The target is a DUF2778 domain-containing protein from Erwiniaceae.

Target sequence: MAWIYNVKLRTFKHNGVYKFSASYAGAPGYKDNPEYECLRNKGPLPRGKYRIVGVPFMHKKAGVFTLRLEPDRGNSMCNRDGFLIHGDSKKSPGTASNGCIVLPPWYRQQIWDSMDKELIVE

Starting nanobody, numbered sequentially rather than by an antibody scheme: QLQLVESGGGLVQAGGSLRLSCTASGSTDDMGWFRQGPGKEREFVAYISRDGSNTYYADSVKGRFTISRDNAKNTLYLQMNSLKSEDTAVYYCAAGYKDSGGYIEVWGKGTRVTVSS

Here is the predicted structure of the unmutated complex.
């Protein structure tokens, strides 16, 4: 059982069922386009398998209830790392991501409460 | 710029009830309640979709708290029953809405709830 995030559609599915949509992934001009996945600090996180690791935490820049993603070793990461699922910028909405998934806090809570730590980004 | 204002917090004895309100300055899509207890991180309490058809509760409040909304008044509610001392916290209203630039998240400044034994 796993979560599936489709970068282009921004959709999250759990066990094959649509649950909710992300706000975006990637920087302005590069949002939600998987063809930019190898553009460091601009495109969305690379497609592949990830695990949610640790516990939700307060991230200095990303804010409350941030989820940390660890890529599977088999992923092609384009020398990129440090990916998270976190909230949007309150000051400058739409600018909170350099590749991380921006998702409202009530949806991050549902991912965590499912106890399914596997995330497939496609 | 959408704003959220919580009200209804106060001092209540354990086992009692309290109703929180959150008025938005405009239309919202998703809404929810969060809380932050003394010395703790902010935690999720409840979520409600735009049309009210989908709700989701933290396990710690299921069966005791009810989230609802009145879209004609741009107001979110949290009915809190069977209150416990561990419910003591600042309660925050949160909302999301869509505009041409994407999905925007906003937060209220909070209302304090103290549950005495």
């Amino acid at each position: 059982m796993a979560w599936i995030y489709n970068v282009k559609l921004r959709t999250f599915k759990h066990n094959g069922v649509y649950k909710f949509s992300a706000s975006y992934a990637g920087a302005p001009g590069y949002k939600d386009n998987p063809e930019y996945e190898c553009l460091r600090n601009k495109g969305p996180l690379p497609r592949g398998k990830y695990r949610i690791v640790g516990v939700p935490f307060m991230h200095k820049k990303a804010g409350v209830f941030t989820l940390r993603l660890e890529p599977d070793r088999g992923n092609s990461m384009c020398n990129r790392d440090g990916f998270l699922i976190h909230g949007d910028s309150k000051k400058s909405p739409g600018t909170a991501s350099n590749g991380c998934i921006v998702l409202p806090p009530w949806y991050r809570q549902q991912i965590w409460d499912s106890m399914d730590k596997e995330l497939i980004v496609e | 710029q959408l704003q959220l204002v919580e009200s209804g917090g106060g001092l209540v004895q354990a086992g009692g009830s309290l109703r929180l309100s959150c008025t938005a300055s405009g239309s919202t899509d998703d809404m929810g309640w969060f809380r932050q207890g003394p010395g703790k991180e902010r935690e999720f309490v409840a979520y409600i979709s735009r049309d009210g058809s989908n709700t989701y509760y933290a396990d710690s409040v299921k069966g005791r708290f009810t989230i609802s909304r009145d879209n004609a008044k741009n107001t979110l509610y949290l009915q809190m029953n069977s209150l416990k001392s561990e419910d003591t916290a600042v309660y925050y209203c949160a909302a999301g809405y869509k505009d041409s630039g994407g999905y925007i998240e906003v937060w209220g400044k909070g209302t304090r709830v103290t549950v005495s034994s």

Every structure and outcome here is a model's prediction, not an experimental result.

The first candidate changes the binder by A95F and comes out far behind the starting design in the prediction. The alanine only grazes the target's W106, and with phenylalanine the model cannot place the binder reliably. There is probably too little room for a ring, and the start remains the working design.

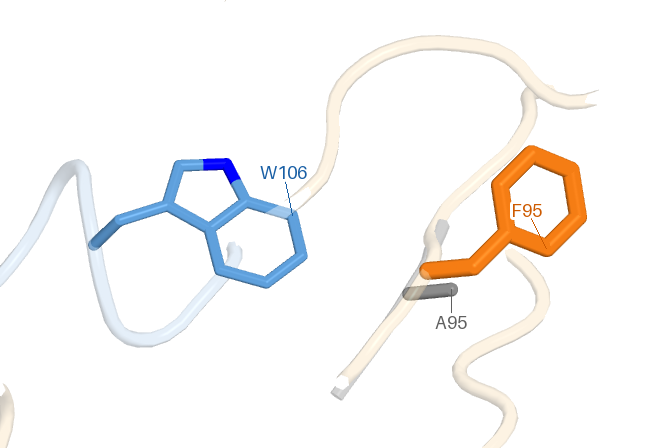
A95F beside the target's W106, with the old side chain gray, the new one orange and target residues blue. Throughout, dashed lines are the polar contacts of just the one model drawn; the text follows the consensus of the predictions, so the two can differ.

D30S also lands far behind. The binder's D30 rests against W106 and hydrogen-bonds to Y107, both on a target helix. Serine, shorter and uncharged, may be unable to do both jobs, though the resulting complex is too uncertain to confirm this.

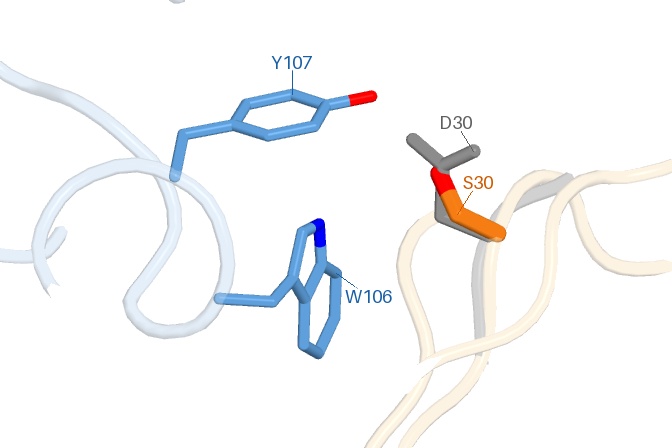
D30S laid onto the earlier design's pose, with the target's W106 and Y107.

With G102T, the candidate comes out far ahead in the prediction. Glycine has no consistent contact with the target, whereas threonine sits against P93 in a target loop. Its small, branched side chain plausibly gives the proline ring a surface to lean on. G102T joins the working design.

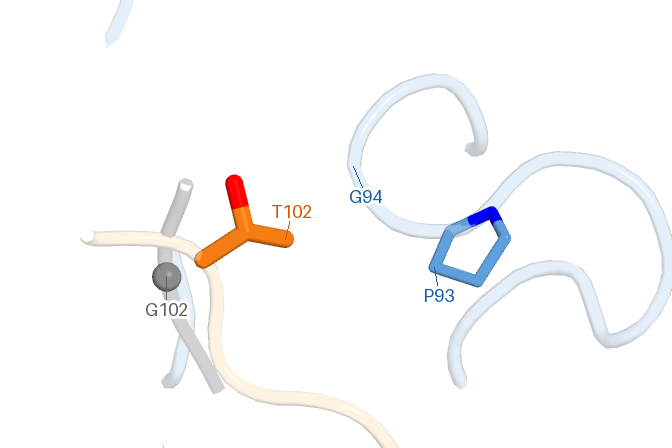
G102T with the target's P93 and G94.

Y56S falls behind this new working design. The tyrosine lies against Q110 and D113 on the target helix and hydrogen-bonds to D113, while serine keeps a hydroxyl but apparently lacks the reach to use it. Elsewhere, the binder's F44 loses contact with target W106, and its Y47 loses the hydrogen bond to target Y107.

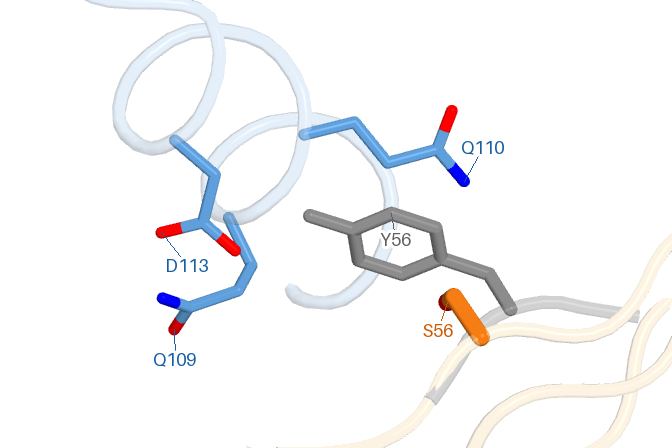
Y56S with the target's Q109, Q110 and D113.

K98Y comes out about level. It removes a positive charge close to the target's positive R10, but the tyrosine finds no lasting contact. That repulsion seems to cost little, and the working design keeps K98.

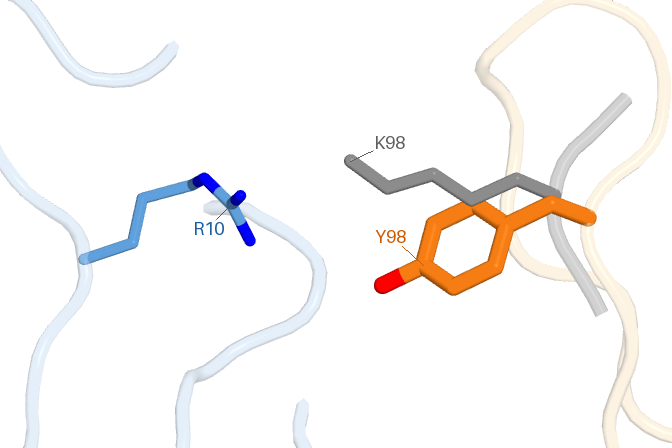
K98Y with the target's R10.

Pairing D30E with Y47I puts the next candidate far behind. Both original binder residues touch target W106 and hydrogen-bond to target Y107, and without them the model finds no convincing arrangement. Glutamate may be too long, and isoleucine has neither ring nor hydroxyl, but their effects cannot be separated.

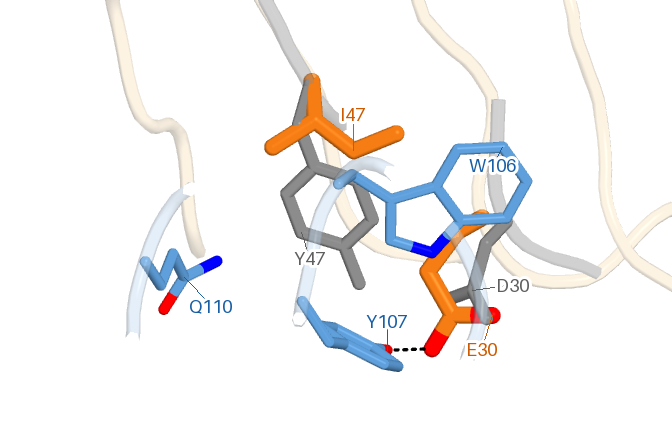
D30E and Y47I with the target's W106, Y107 and Q110.

The prediction places Y56T behind the working design. Threonine only brushes the target's Q110 and gives up the hydrogen bond to its D113. Target W106 gains a contact with the binder's Y103 but loses the one with its F44. As with serine, a short hydroxyl side chain seems a poor substitute for tyrosine.

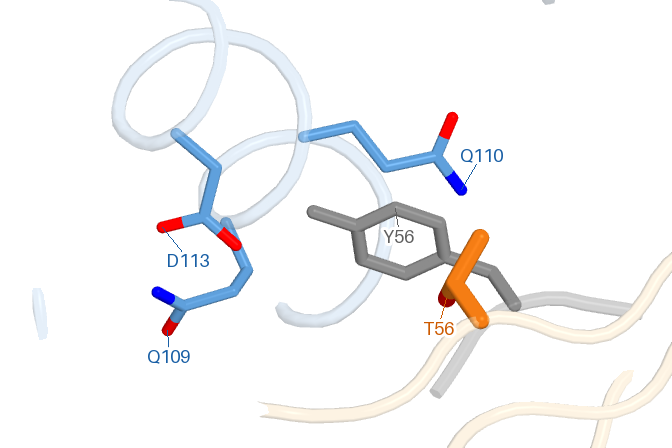
Y56T with the target's Q109, Q110 and D113.

Y47T and Y56R together come out far behind. They remove the tyrosines that hydrogen-bond to the target's Y107 and D113, and the binder's placement becomes uncertain. Arginine could in principle pair with D113, but nothing here shows that it does, or which change costs more.

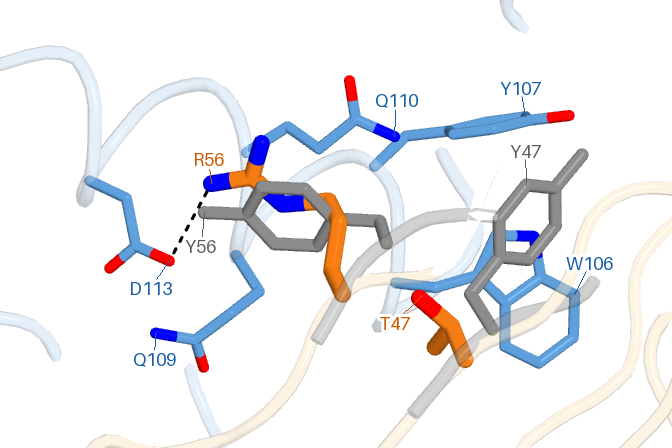
Y47T and Y56R with the target's W106, Y107, Q109, Q110 and D113.

S49N and D51S together come out ahead in the prediction. Neither binder position makes a sustained contact with the target before or after, so the contacts do not explain the gain, and neither change can be credited alone. Both are carried forward alongside G102T.

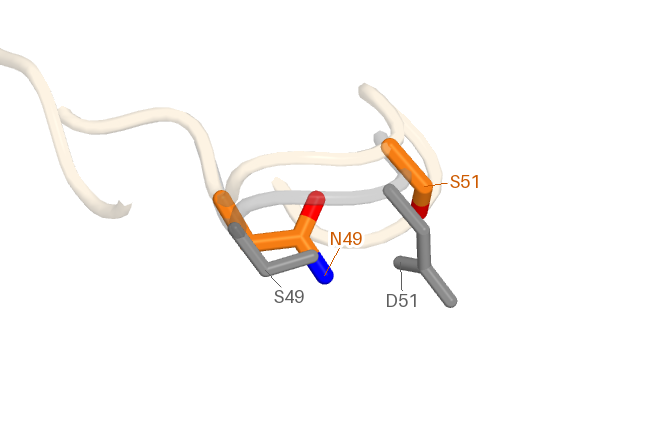
S49N and D51S, with no target residue close enough to draw.

Next is Y103L, which falls far behind. In the working design, the binder's Y103 lies against both P104 and W106 of the target, while leucine reaches only P104. A broad aromatic ring probably spans the proline and the tryptophan in a way that a smaller hydrophobic side chain cannot.

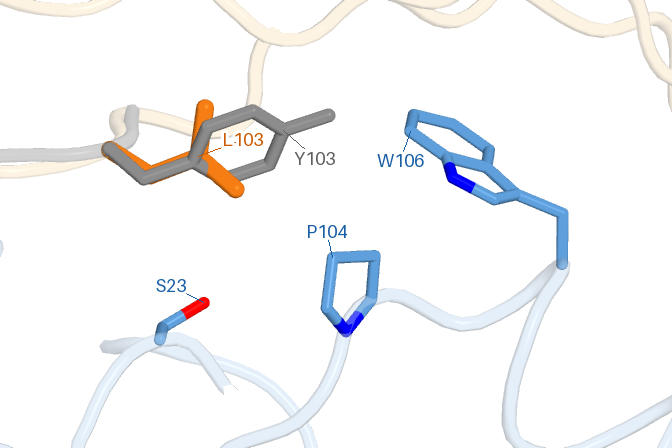
Y103L with the target's S23, P104 and W106.

A candidate combining D30S and T102S comes out far behind. The changes affect the residues that meet the target's W106, Y107 and P93, and no dependable complex emerges. D30S already fared badly alone, so this says little about serine at binder position 102.

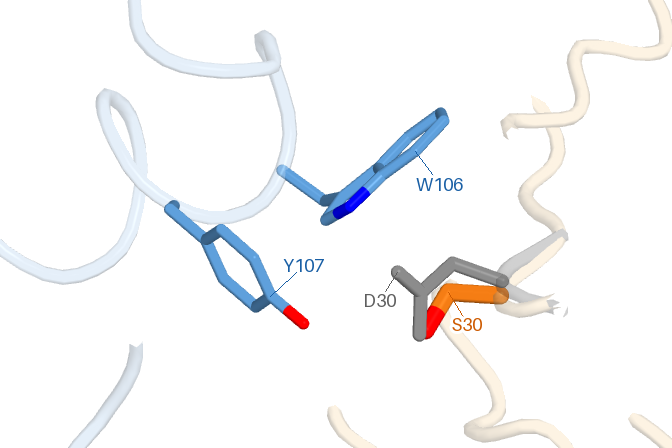
D30S overlaid on the earlier design's pose, beside the target's W106 and Y107.

G96T with I104V also ends up far behind. Where glycine only skims the target's W106, threonine presses against both it and P104, and valine retains the isoleucine's contact with target P93. However, the binder's T102 loses target P93, its Y103 loses target P104, and its K98 is no longer near target R10. Added bulk at position 96 may displace the binder loop, though valine could contribute. New contacts can come at the expense of existing ones.

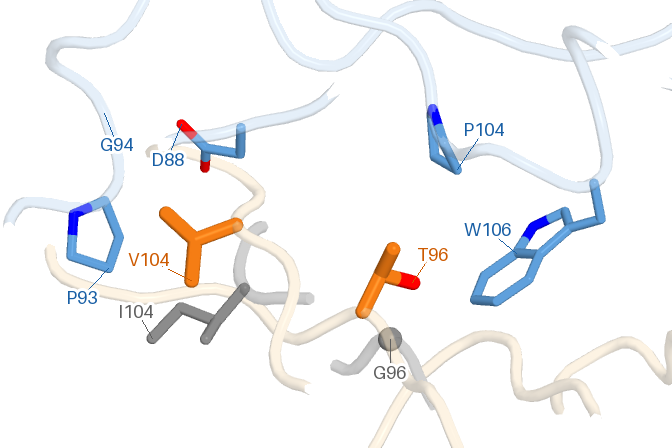
G96T and I104V with the target's D88, P93, G94, P104 and W106.

T102W plus Y103W leaves the candidate far behind in the prediction. The original pair covers the target's P93, P104 and W106, whereas the new pair yields no trustworthy fit. Adjacent tryptophans may be too bulky here, although neither is tested alone.

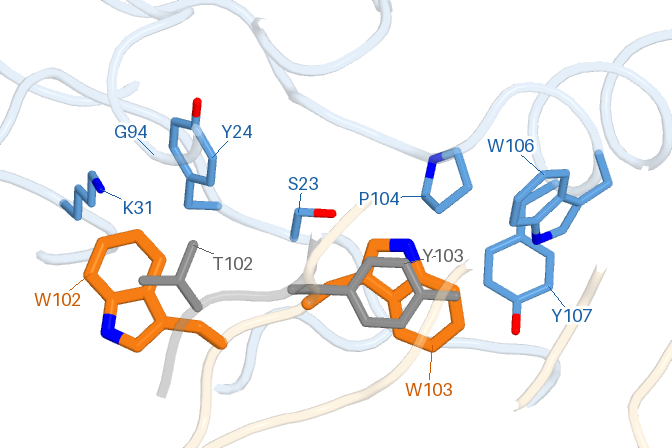
T102W and Y103W with target residues including G94, P104 and W106.

When D30S is paired with T102N, the candidate comes out far behind. The model cannot settle where the binder sits, so the fate of its contacts with target W106, Y107 and P93 is unclear. D30S could account for the drop, leaving asparagine's effect unknown.

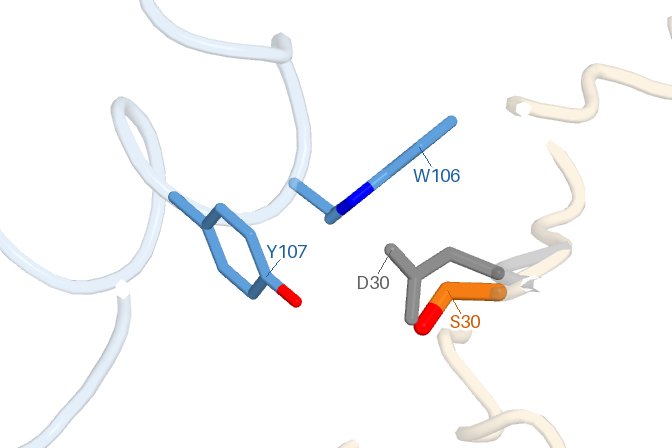
D30S placed on the earlier design's pose, near the target's W106 and Y107.

Y56P and Y103S likewise fall far behind, with no reliable complex. One removes the ring beside the target's Q110 and D113, the other the ring beside its P104 and W106. Proline may also strain the binder's backbone, but either change could be responsible.

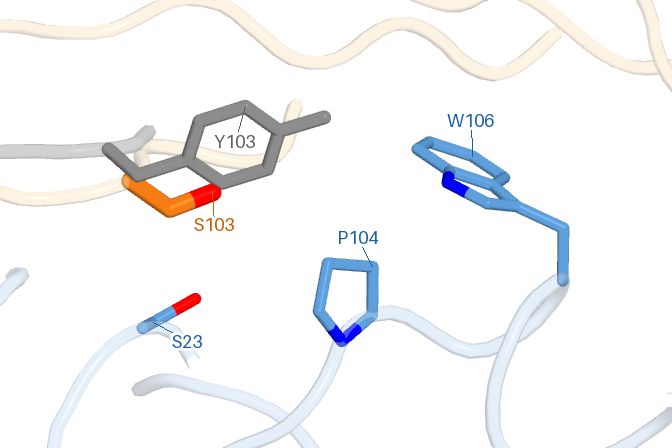
Y103S laid onto the earlier design's pose, with the target's S23, P104 and W106.

The prediction puts Y47N with Y103T far behind as well. Both binder tyrosines touch the target's W106, and Y47 also hydrogen-bonds to its Y107. Small polar replacements presumably leave the tryptophan poorly covered, though the modelled placement is too doubtful to tell.

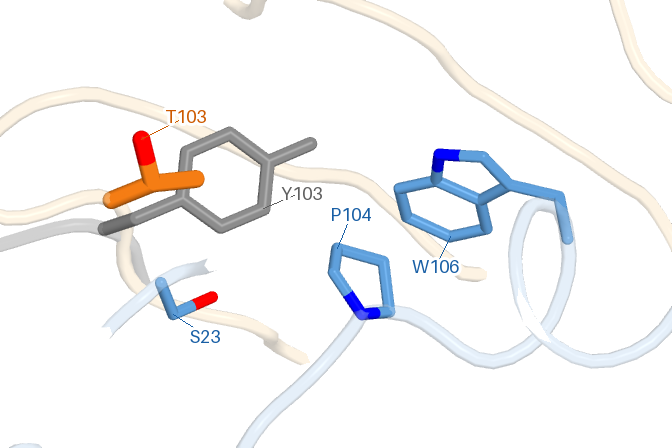
Y103T with the target's S23, P104 and W106.

D30I comes out far behind, again without a clear binding arrangement. Isoleucine might seem a natural neighbor for the target's W106, but its side chain cannot hydrogen-bond to target Y107. Together with the serine result, this suggests that aspartate's particular shape and charge matter.

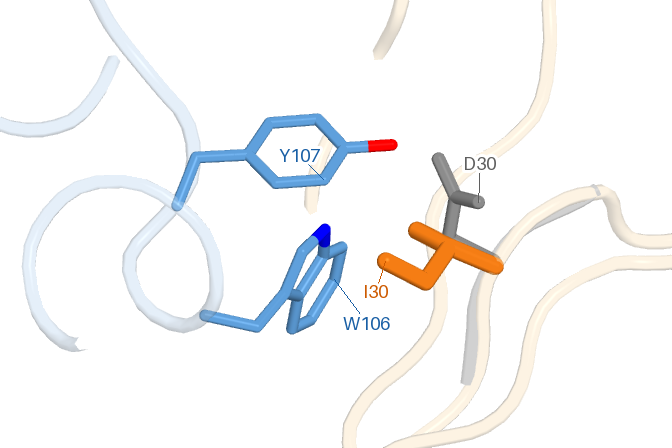
D30I laid onto the earlier design's pose, with the target's W106 and Y107.

The best design of the series carries S49N, D51S and G102T. It comes out far ahead of the start in the prediction, with moderate confidence in its modelled interface.

Final sequence: QLQLVESGGGLVQAGGSLRLSCTASGSTDDMGWFRQGPGKEREFVAYINRSGSNTYYADSVKGRFTISRDNAKNTLYLQMNSLKSEDTAVYYCAAGYKDSGTYIEVWGKGTRVTVSS

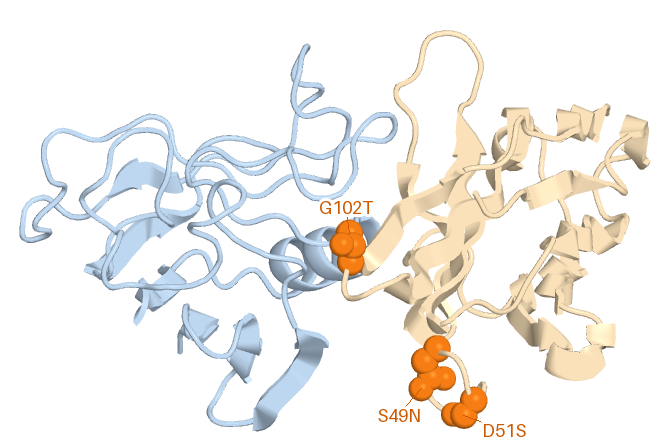
The whole final complex, with the target pale blue, the binder pale orange and side chains that differ from the start as orange spheres.

The predictions favor a binder that surrounds the target's W106 with aromatic side chains and forms hydrogen bonds along the same helix. On the binder, that means aspartate at 30 and tyrosine at 47 for target W106 and Y107, tyrosine at 56 for target Q110 and D113, and tyrosine at 103 for target P104 and W106. The case for Y47 is less direct, since it is only changed in pairs. The binder's F34 and F44 also meet target W106, its W107 meets target K90 and P105, and its E105 hydrogen-bonds to the backbone of target D88, though none of these is varied.

At the target's P93, the predictions favor threonine over glycine at binder position 102, alongside the hydrophobic I104. They also prefer the binder's N49 and S51 as a pair, for reasons the contacts leave open, and are indifferent to swapping its K98 for tyrosine. They count against replacing the binder's D30, shrinking its Y56 or Y103, and putting a large ring at its position 95. Extra bulk at binder positions 96, 102 and 103 also looks risky, though that rests on paired changes.